Engineer: The target is the (S)-ureidoglycine aminohydrolase cupin domain-containing protein from Pseudomonadota.

Target sequence: MSLTIIDRSMTIARLHPWGSLSKLGAEILEGGDVQAYGDATHGAPADPINAGYFGTSKGTYRLVYPFSEQATILQGEVRITDESTGRSALFRAGDSWFVEKGTSTLWEVLSDSFTKHYLAFS

Starting binder: MTYEEMKEKFKENIKEAAEKGKIPADDETFEKIDKLFDENRDKYEKYLDPEGMFLLFMAFFNAFYSEYMQ

Predicted structure:
């Protein structure tokens, strides 16, 4: 049991590389070889509740959410569209969202990269 | 997709990360990935559906980096 500080200045350069986002289950629409980065801050992904940093390089991609998530963007600028409703919003540092497991989302990373911190629920 | 196919995709991503990052992608590394996947099959094989695939990759990337990046 501990307090974990979430670093608002986190960038993808400070996160471990996971390689190509397309091989992790995303459909890449623009930006070529979009790269993914991440590190856990709490728990493991199979746990009922877990948290971590995640980010990508610039691109446009589709991702179906494998869990429900509350997240805050830390750096960068992204547009996220909920494809089930067509609702779209622009997110910058400090902006947050909640997304339900199974939601198909369209991501447009408008900056060179972005990072977020997420709390995931299985 | 089979558990073995998932392991091979993980190795492909590690090769890409190594080319763009500062981690080794040598024979020893890939043998350790084989061992990591073999030792954890019972815990994670149930996540081989589309909903669990990203979660499985997250689990193995977190485990791999914890073990290798000390």
């Amino acid at each position: 049991m501990s307090l974990t500080i979430i670093d608002r200045s986190m960038t993808i350069a400070r996160l471990h590389p996971w390689g190509s986002l397309s091989k992790l289950g995303a459909e890449i629409l623009e930006g070529g070889d979009v790269q993914a980065y991440g590190d856990a801050t709490h728990g493991a992904p199979a746990d009922p509740i877990n948290a971590g940093y995640f980010g990508t390089s610039k691109g446009t991609y589709r991702l179906v959410y494998p869990f429900s998530e509350q997240a805050t963007i830390l750096q960068g600028e992204v547009r996220i569209t909920d494809e089930s409703t067509g609702r779209s919003a622009l997110f910058r540092a400090g902006d947050s969202w909640f997304v339900e497991k199974g939601t198909s989302t369209l991501w447009e990373v408008l900056s060179d990269s972005f990072t977020k911190h997420y709390l995931a629920f299985s | 997709m089979t558990y073995e196919e998932m392991k091979e995709k993980f190795k492909e991503n590690i090769k890409e990360a190594a080319e763009k990052g500062k981690i080794p992608a040598d024979d020893e590394t890939f043998e350790k990935i084989d061992k990591l996947f073999d030792e954890n099959r019972d815990k994670y094989e149930k996540y081989l559906d589309p909903e669990g695939m990203f979660l499985l990759f997250m689990a193995f990337f977190n485990a791999f980096y914890s073990e290798y990046m000390q």

Analyst: Every structure and binding outcome here is a prediction from a modelled interface, not a measurement.

Engineer: What happens with N13I and Y47L together? Binder N13 hydrogen-bonds to the backbone of target W18 and S20 and touches G19 and K23, while binder Y47 rests on target A46.

Analyst: Computed binding holds steady. I13 keeps only the K23 contact, and L47 still meets A46. Those hydrogen bonds seem dispensable in this pairing.

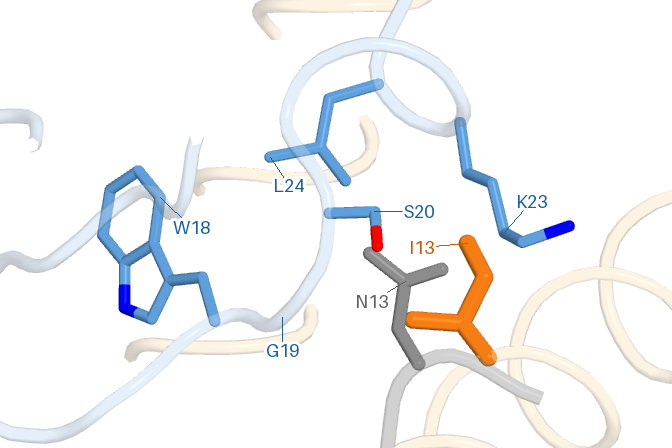
N13I near target W18, S20 and K23, with the old side chain gray, the new one orange and target residues blue. Here and below, any dashes link polar atoms that lie close in one sampled model; the description keeps to bonds found in a majority of the models.

Engineer: And A59G? That alanine lies against target P45.

Analyst: Predicted binding is about the same. Glycine only grazes P45, so the methyl group probably adds little. The baseline stays.

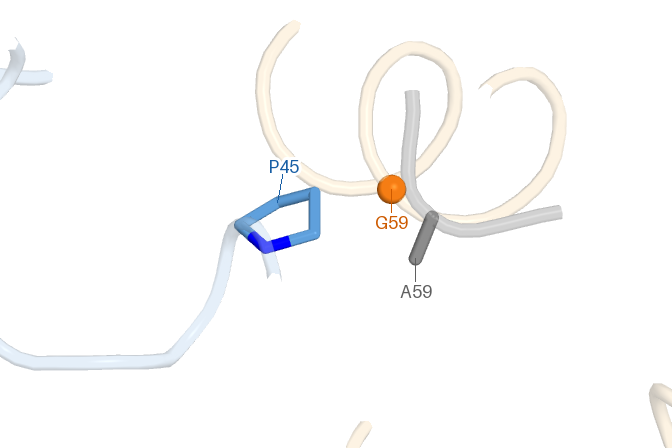
A59G beside target P45.

Engineer: What about L56V, in the binder's third helix, where the leucine has no lasting target contact?

Analyst: This mutant is a better predicted binder and becomes the baseline. Valine also stays off the target, but contacts shift in the first helix: binder N13 trades its backbone hydrogen bond with target W18 for one with K23. Any benefit is presumably indirect, perhaps through helix packing.

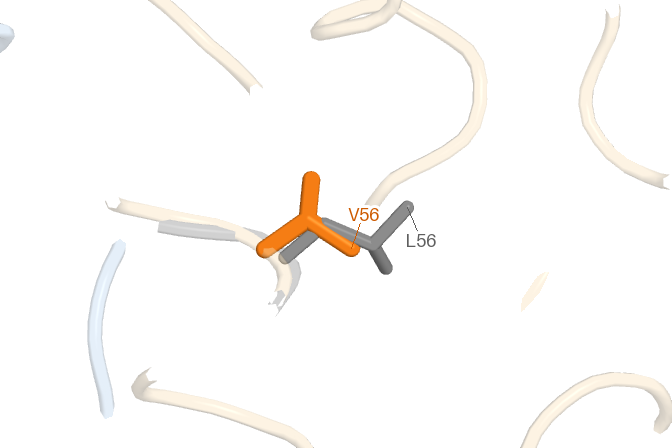
L56V, with no target residue close enough to draw.

Engineer: Binder A17, in that first helix, now touches target W18. How does A17K fare?

Analyst: Computed binding drops sharply. Lysine reaches target P17 and W18 and hydrogen-bonds to the W18 backbone, but binder N13 loses hold of target K23. A charged group may be poorly suited to this nonpolar patch.

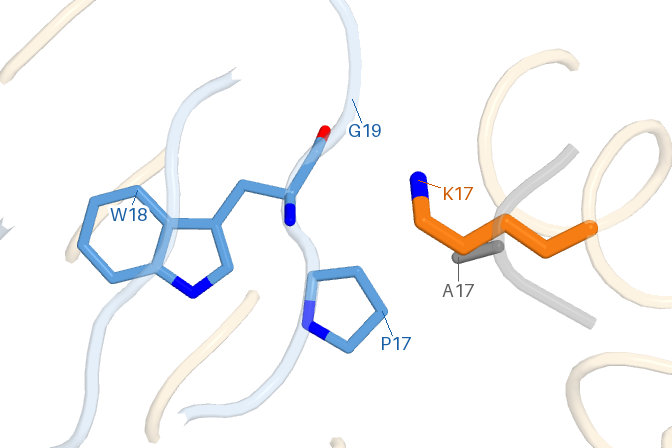
A17K near target P17, W18 and G19, with the old binder laid onto the new pose.

Engineer: Suppose that alanine changes through A17L instead, along with S66K at a serine with no steady target contact.

Analyst: Computed binding goes up, and both substitutions join the baseline. L17 nestles against target P17 and W18, while K66 makes no lasting contact. Leucine plausibly covers those rings without bringing a charge, though the credit belongs to the pair.

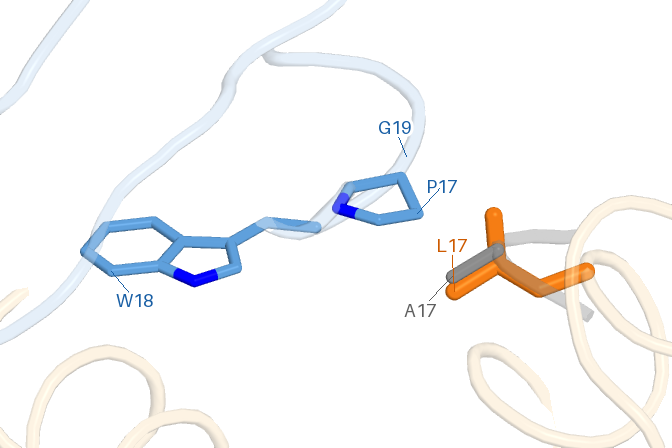
A17L beside target P17, W18 and G19.

Engineer: Binder F57 leans on target K23 and L24. What does F57V do?

Analyst: It makes a much poorer predicted binder. Valine touches only L24, and binder M53 slips off that residue. The short side chain probably cannot cover the target helix as the ring does.

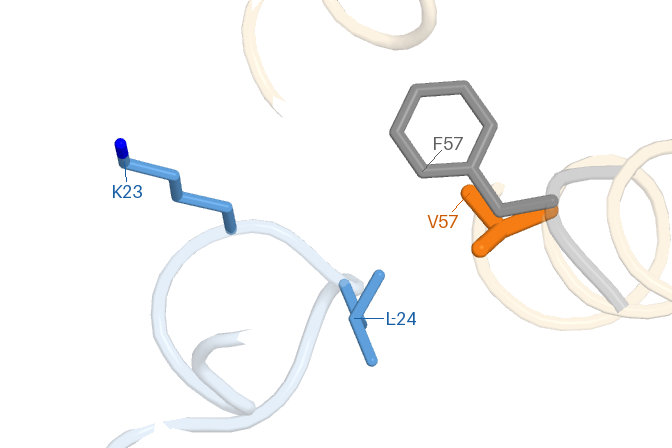
F57V facing target K23 and L24.

Engineer: How about K22A with F54Y? Binder K22 brushes target P17. Binder F54 sits against target L24, F54 and L63, with a backbone-to-backbone hydrogen bond to L24.

Analyst: Computed binding falls steeply. A22 loses its light contact, while Y54 keeps the old ones and adds target P66 and F67. Burying a hydroxyl among nonpolar residues could be costly, but the substitutions cannot be judged separately.

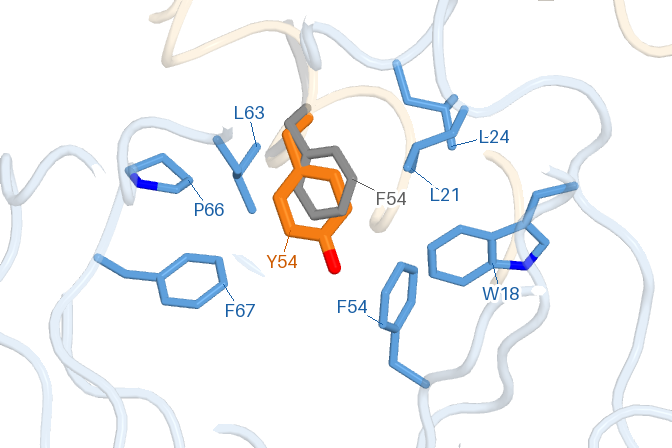
F54Y among target residues including L24, F54, L63, P66 and F67.

Engineer: And Y65T? The tyrosine lies against target H16 and P17 and hydrogen-bonds to the P17 backbone.

Analyst: The mutant is a far poorer predicted binder, with no reliable placement on the target. Its contacts are therefore unknown, but threonine likely lacks the reach and flat surface that tyrosine offers.

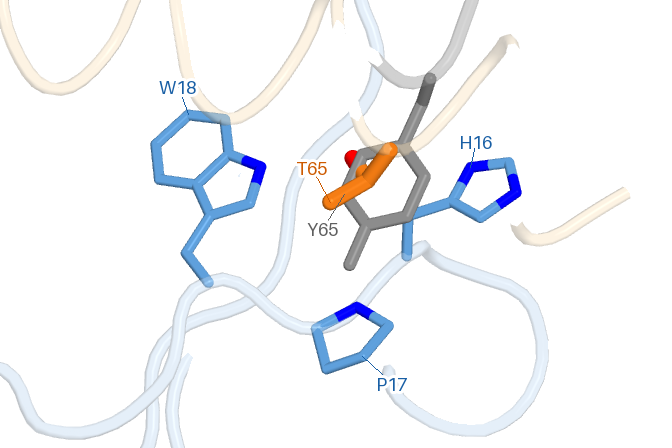
Y65T near target H16, P17 and W18, with the mutant laid onto the earlier design's pose.

Engineer: Consider Y44R with L55Y. Binder Y44 touches target P45 and A46 and hydrogen-bonds to the P45 backbone. Binder L55 fits against target P45, P66 and F67.

Analyst: Computed binding goes down a long way. R44 has no steady contact. Y55 keeps P66 and F67 and gains a hydrogen bond to the target D47 backbone, but leaves P45, as does binder M58. Poorer coverage of that proline may be the cost, from either substitution or both.

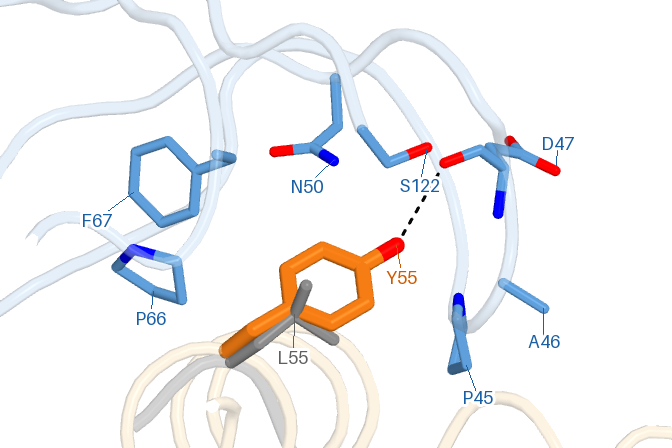
L55Y near target P45, D47, P66 and F67.

Engineer: What of L17I with N62F? Binder L17 contacts target P17 and W18, and N62 touches target A40 and hydrogen-bonds to its backbone.

Analyst: Predicted binding hardly moves, so neither is kept. I17 adds target G19, and F62 gives up the hydrogen bond while spreading over target W18, D39, A40 and P45. The added surface may simply offset that loss.

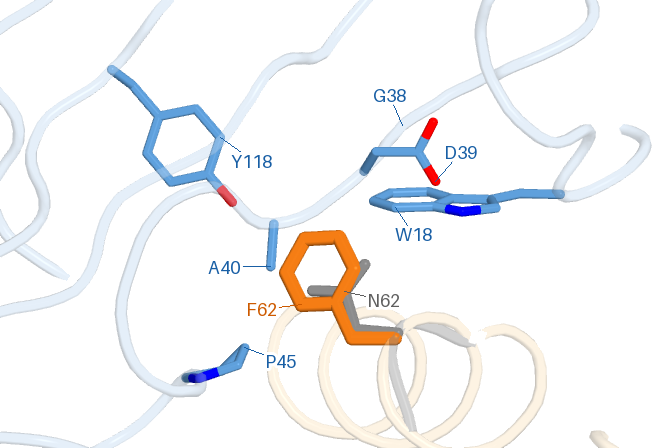
N62F near target W18, D39, A40 and P45.

Engineer: Binder M53 rests against target L24. What about M53L?

Analyst: That gives a poorer predicted binder. Leucine still touches L24, so the contacts do not explain it. Methionine's flexible, unbranched chain may fit more comfortably.

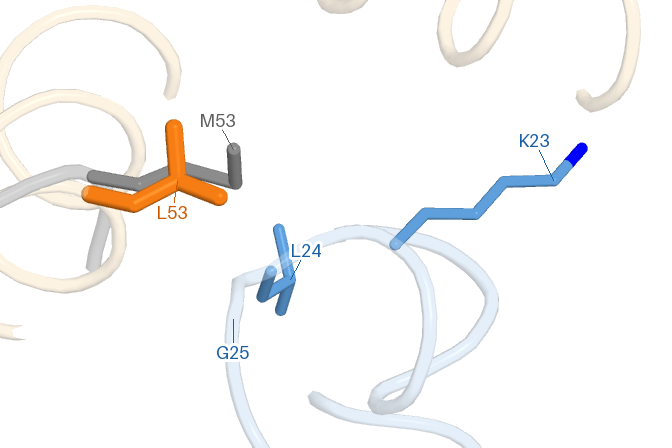
M53L beside target K23, L24 and G25.

Engineer: And G52N, at a glycine in the third helix with no lasting target contact?

Analyst: Computed binding rises, making this the baseline. Asparagine only skims target P66, and a few contacts elsewhere fade, leaving no clear interface explanation. Replacing glycine might steady the helix.

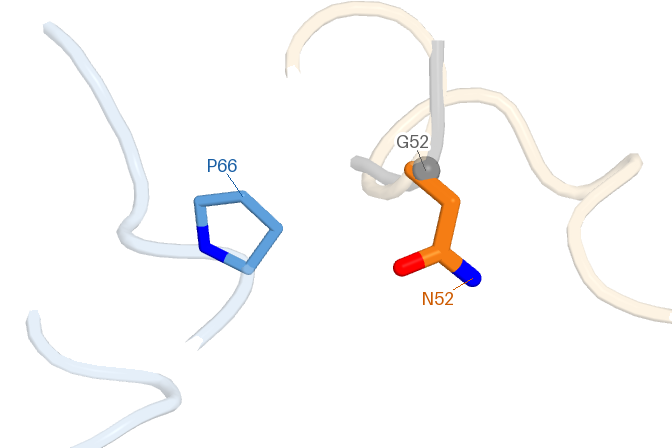
G52N near target P66.

Engineer: What does L55D do on its own, given that leucine's contacts with target P45, P66 and F67?

Analyst: It yields a much poorer predicted binder. Aspartate stays by P45 and F67 and hydrogen-bonds to the target A46 backbone, but loses P66. One can infer that a hydrogen bond does not repay putting a charge among these rings.

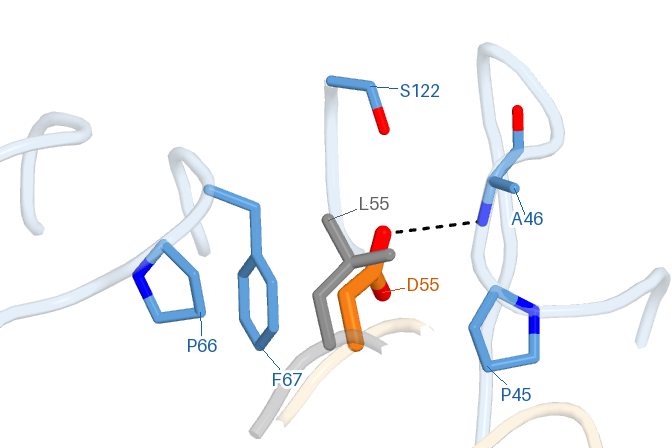
L55D near target P45, A46, P66 and F67.

Engineer: How do E16D and L36I fare together? Binder E16 forms a salt bridge with target K23 but sits near the like-charged D33. Binder L36 has no steady target contact.

Analyst: Computed binding is essentially level, and the baseline stands. D16 keeps the bridge without crowding D33, and I36 stays off the target. Either acid appears able to serve.

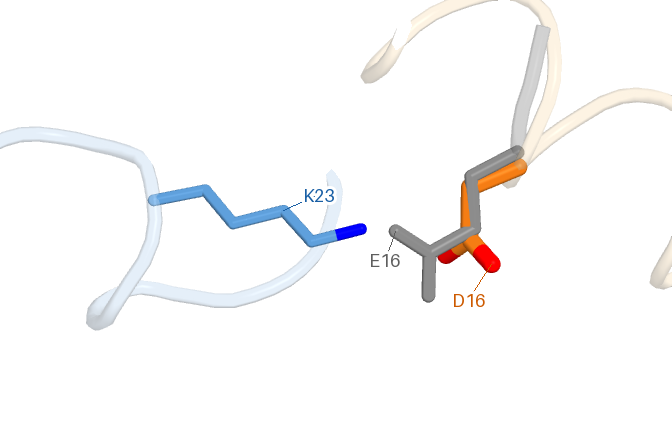
E16D beside target K23.

Engineer: Take L17A with Y65L. Binder L17 covers target P17, W18 and G19, while Y65 meets target H16 and P17 and hydrogen-bonds to the P17 backbone.

Analyst: Computed binding plunges, and the complex cannot be modelled with confidence. Both substitutions remove side-chain bulk from around P17. Earlier designs dock with A17, and Y65T alone unsettles the pose, so I suspect the tyrosine's loss, though this mutant does not isolate it.

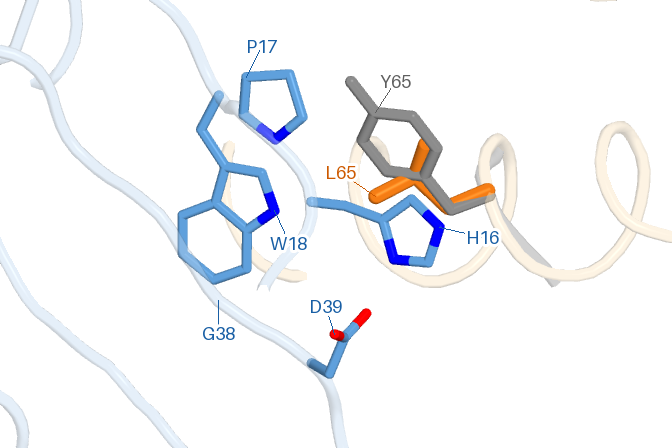
Y65L near target H16, P17 and W18.

Engineer: And M6F, where the first-helix methionine makes no lasting target contact?

Analyst: Predicted binding stays much the same. Phenylalanine does not engage the target either, and the contact shifts elsewhere seem to matter little overall. It is not carried forward.

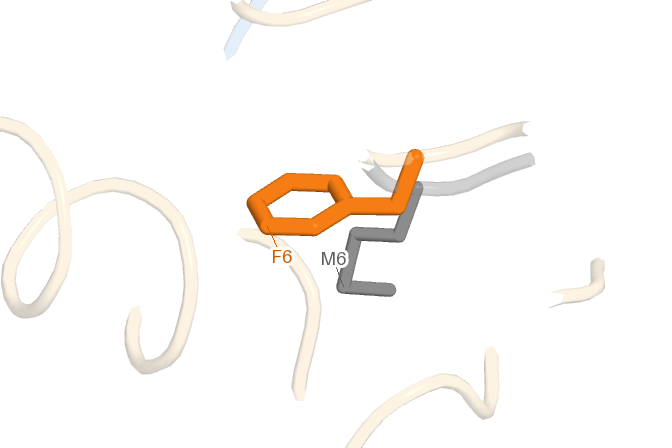
M6F, with no target residue near enough to show.

Engineer: Which design comes out best?

Analyst: The one carrying L56V, A17L, S66K and G52N. It is a far better predicted binder than the start, with a confidently modelled interface.

Its sequence: MTYEEMKEKFKENIKELAEKGKIPADDETFEKIDKLFDENRDKYEKYLDPENMFLVFMAFFNAFYKEYMQ

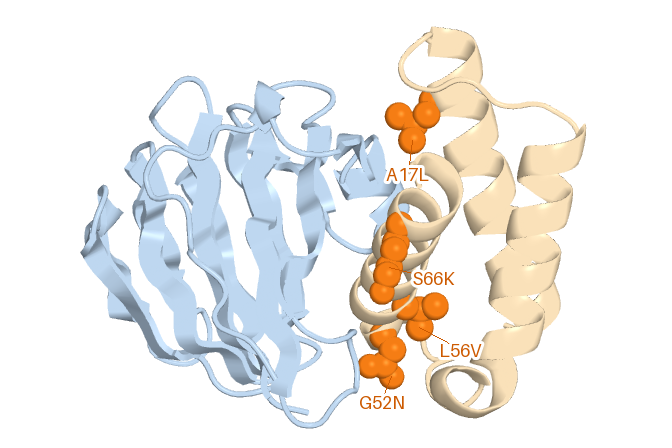
The final complex, with the target pale blue, the binder pale orange and side chains that differ from the start as orange spheres.

Engineer: What does this target want from a binder?

Analyst: The predictions favor a largely nonpolar face on the third helix. Binder M53, F54, F57 and F61 gather around target L24, and L55 meets target P45, P66 and F67. Binder M58 spans target W18, P45, F67 and Y118, though no mutant tests it or F61.

Around target H16, P17 and W18, they favor tyrosine at binder position 65 and a branched nonpolar residue at 17. At the polar edges, an acid at binder 16 pairs with target K23, while binder K20 and K43, both untested, pair with target D33 and D47. Valine at 56 and asparagine at 52 also help computed binding despite little or no target contact.

The predictions argue against lysine at 17, aspartate at 55, leucine at 53 and shrinking the aromatics at 57 or 65. Tyrosine at 54 or 55 is suspect too, though each appears only alongside another substitution. Extra contacts or hydrogen bonds alone are no assurance of better predicted binding.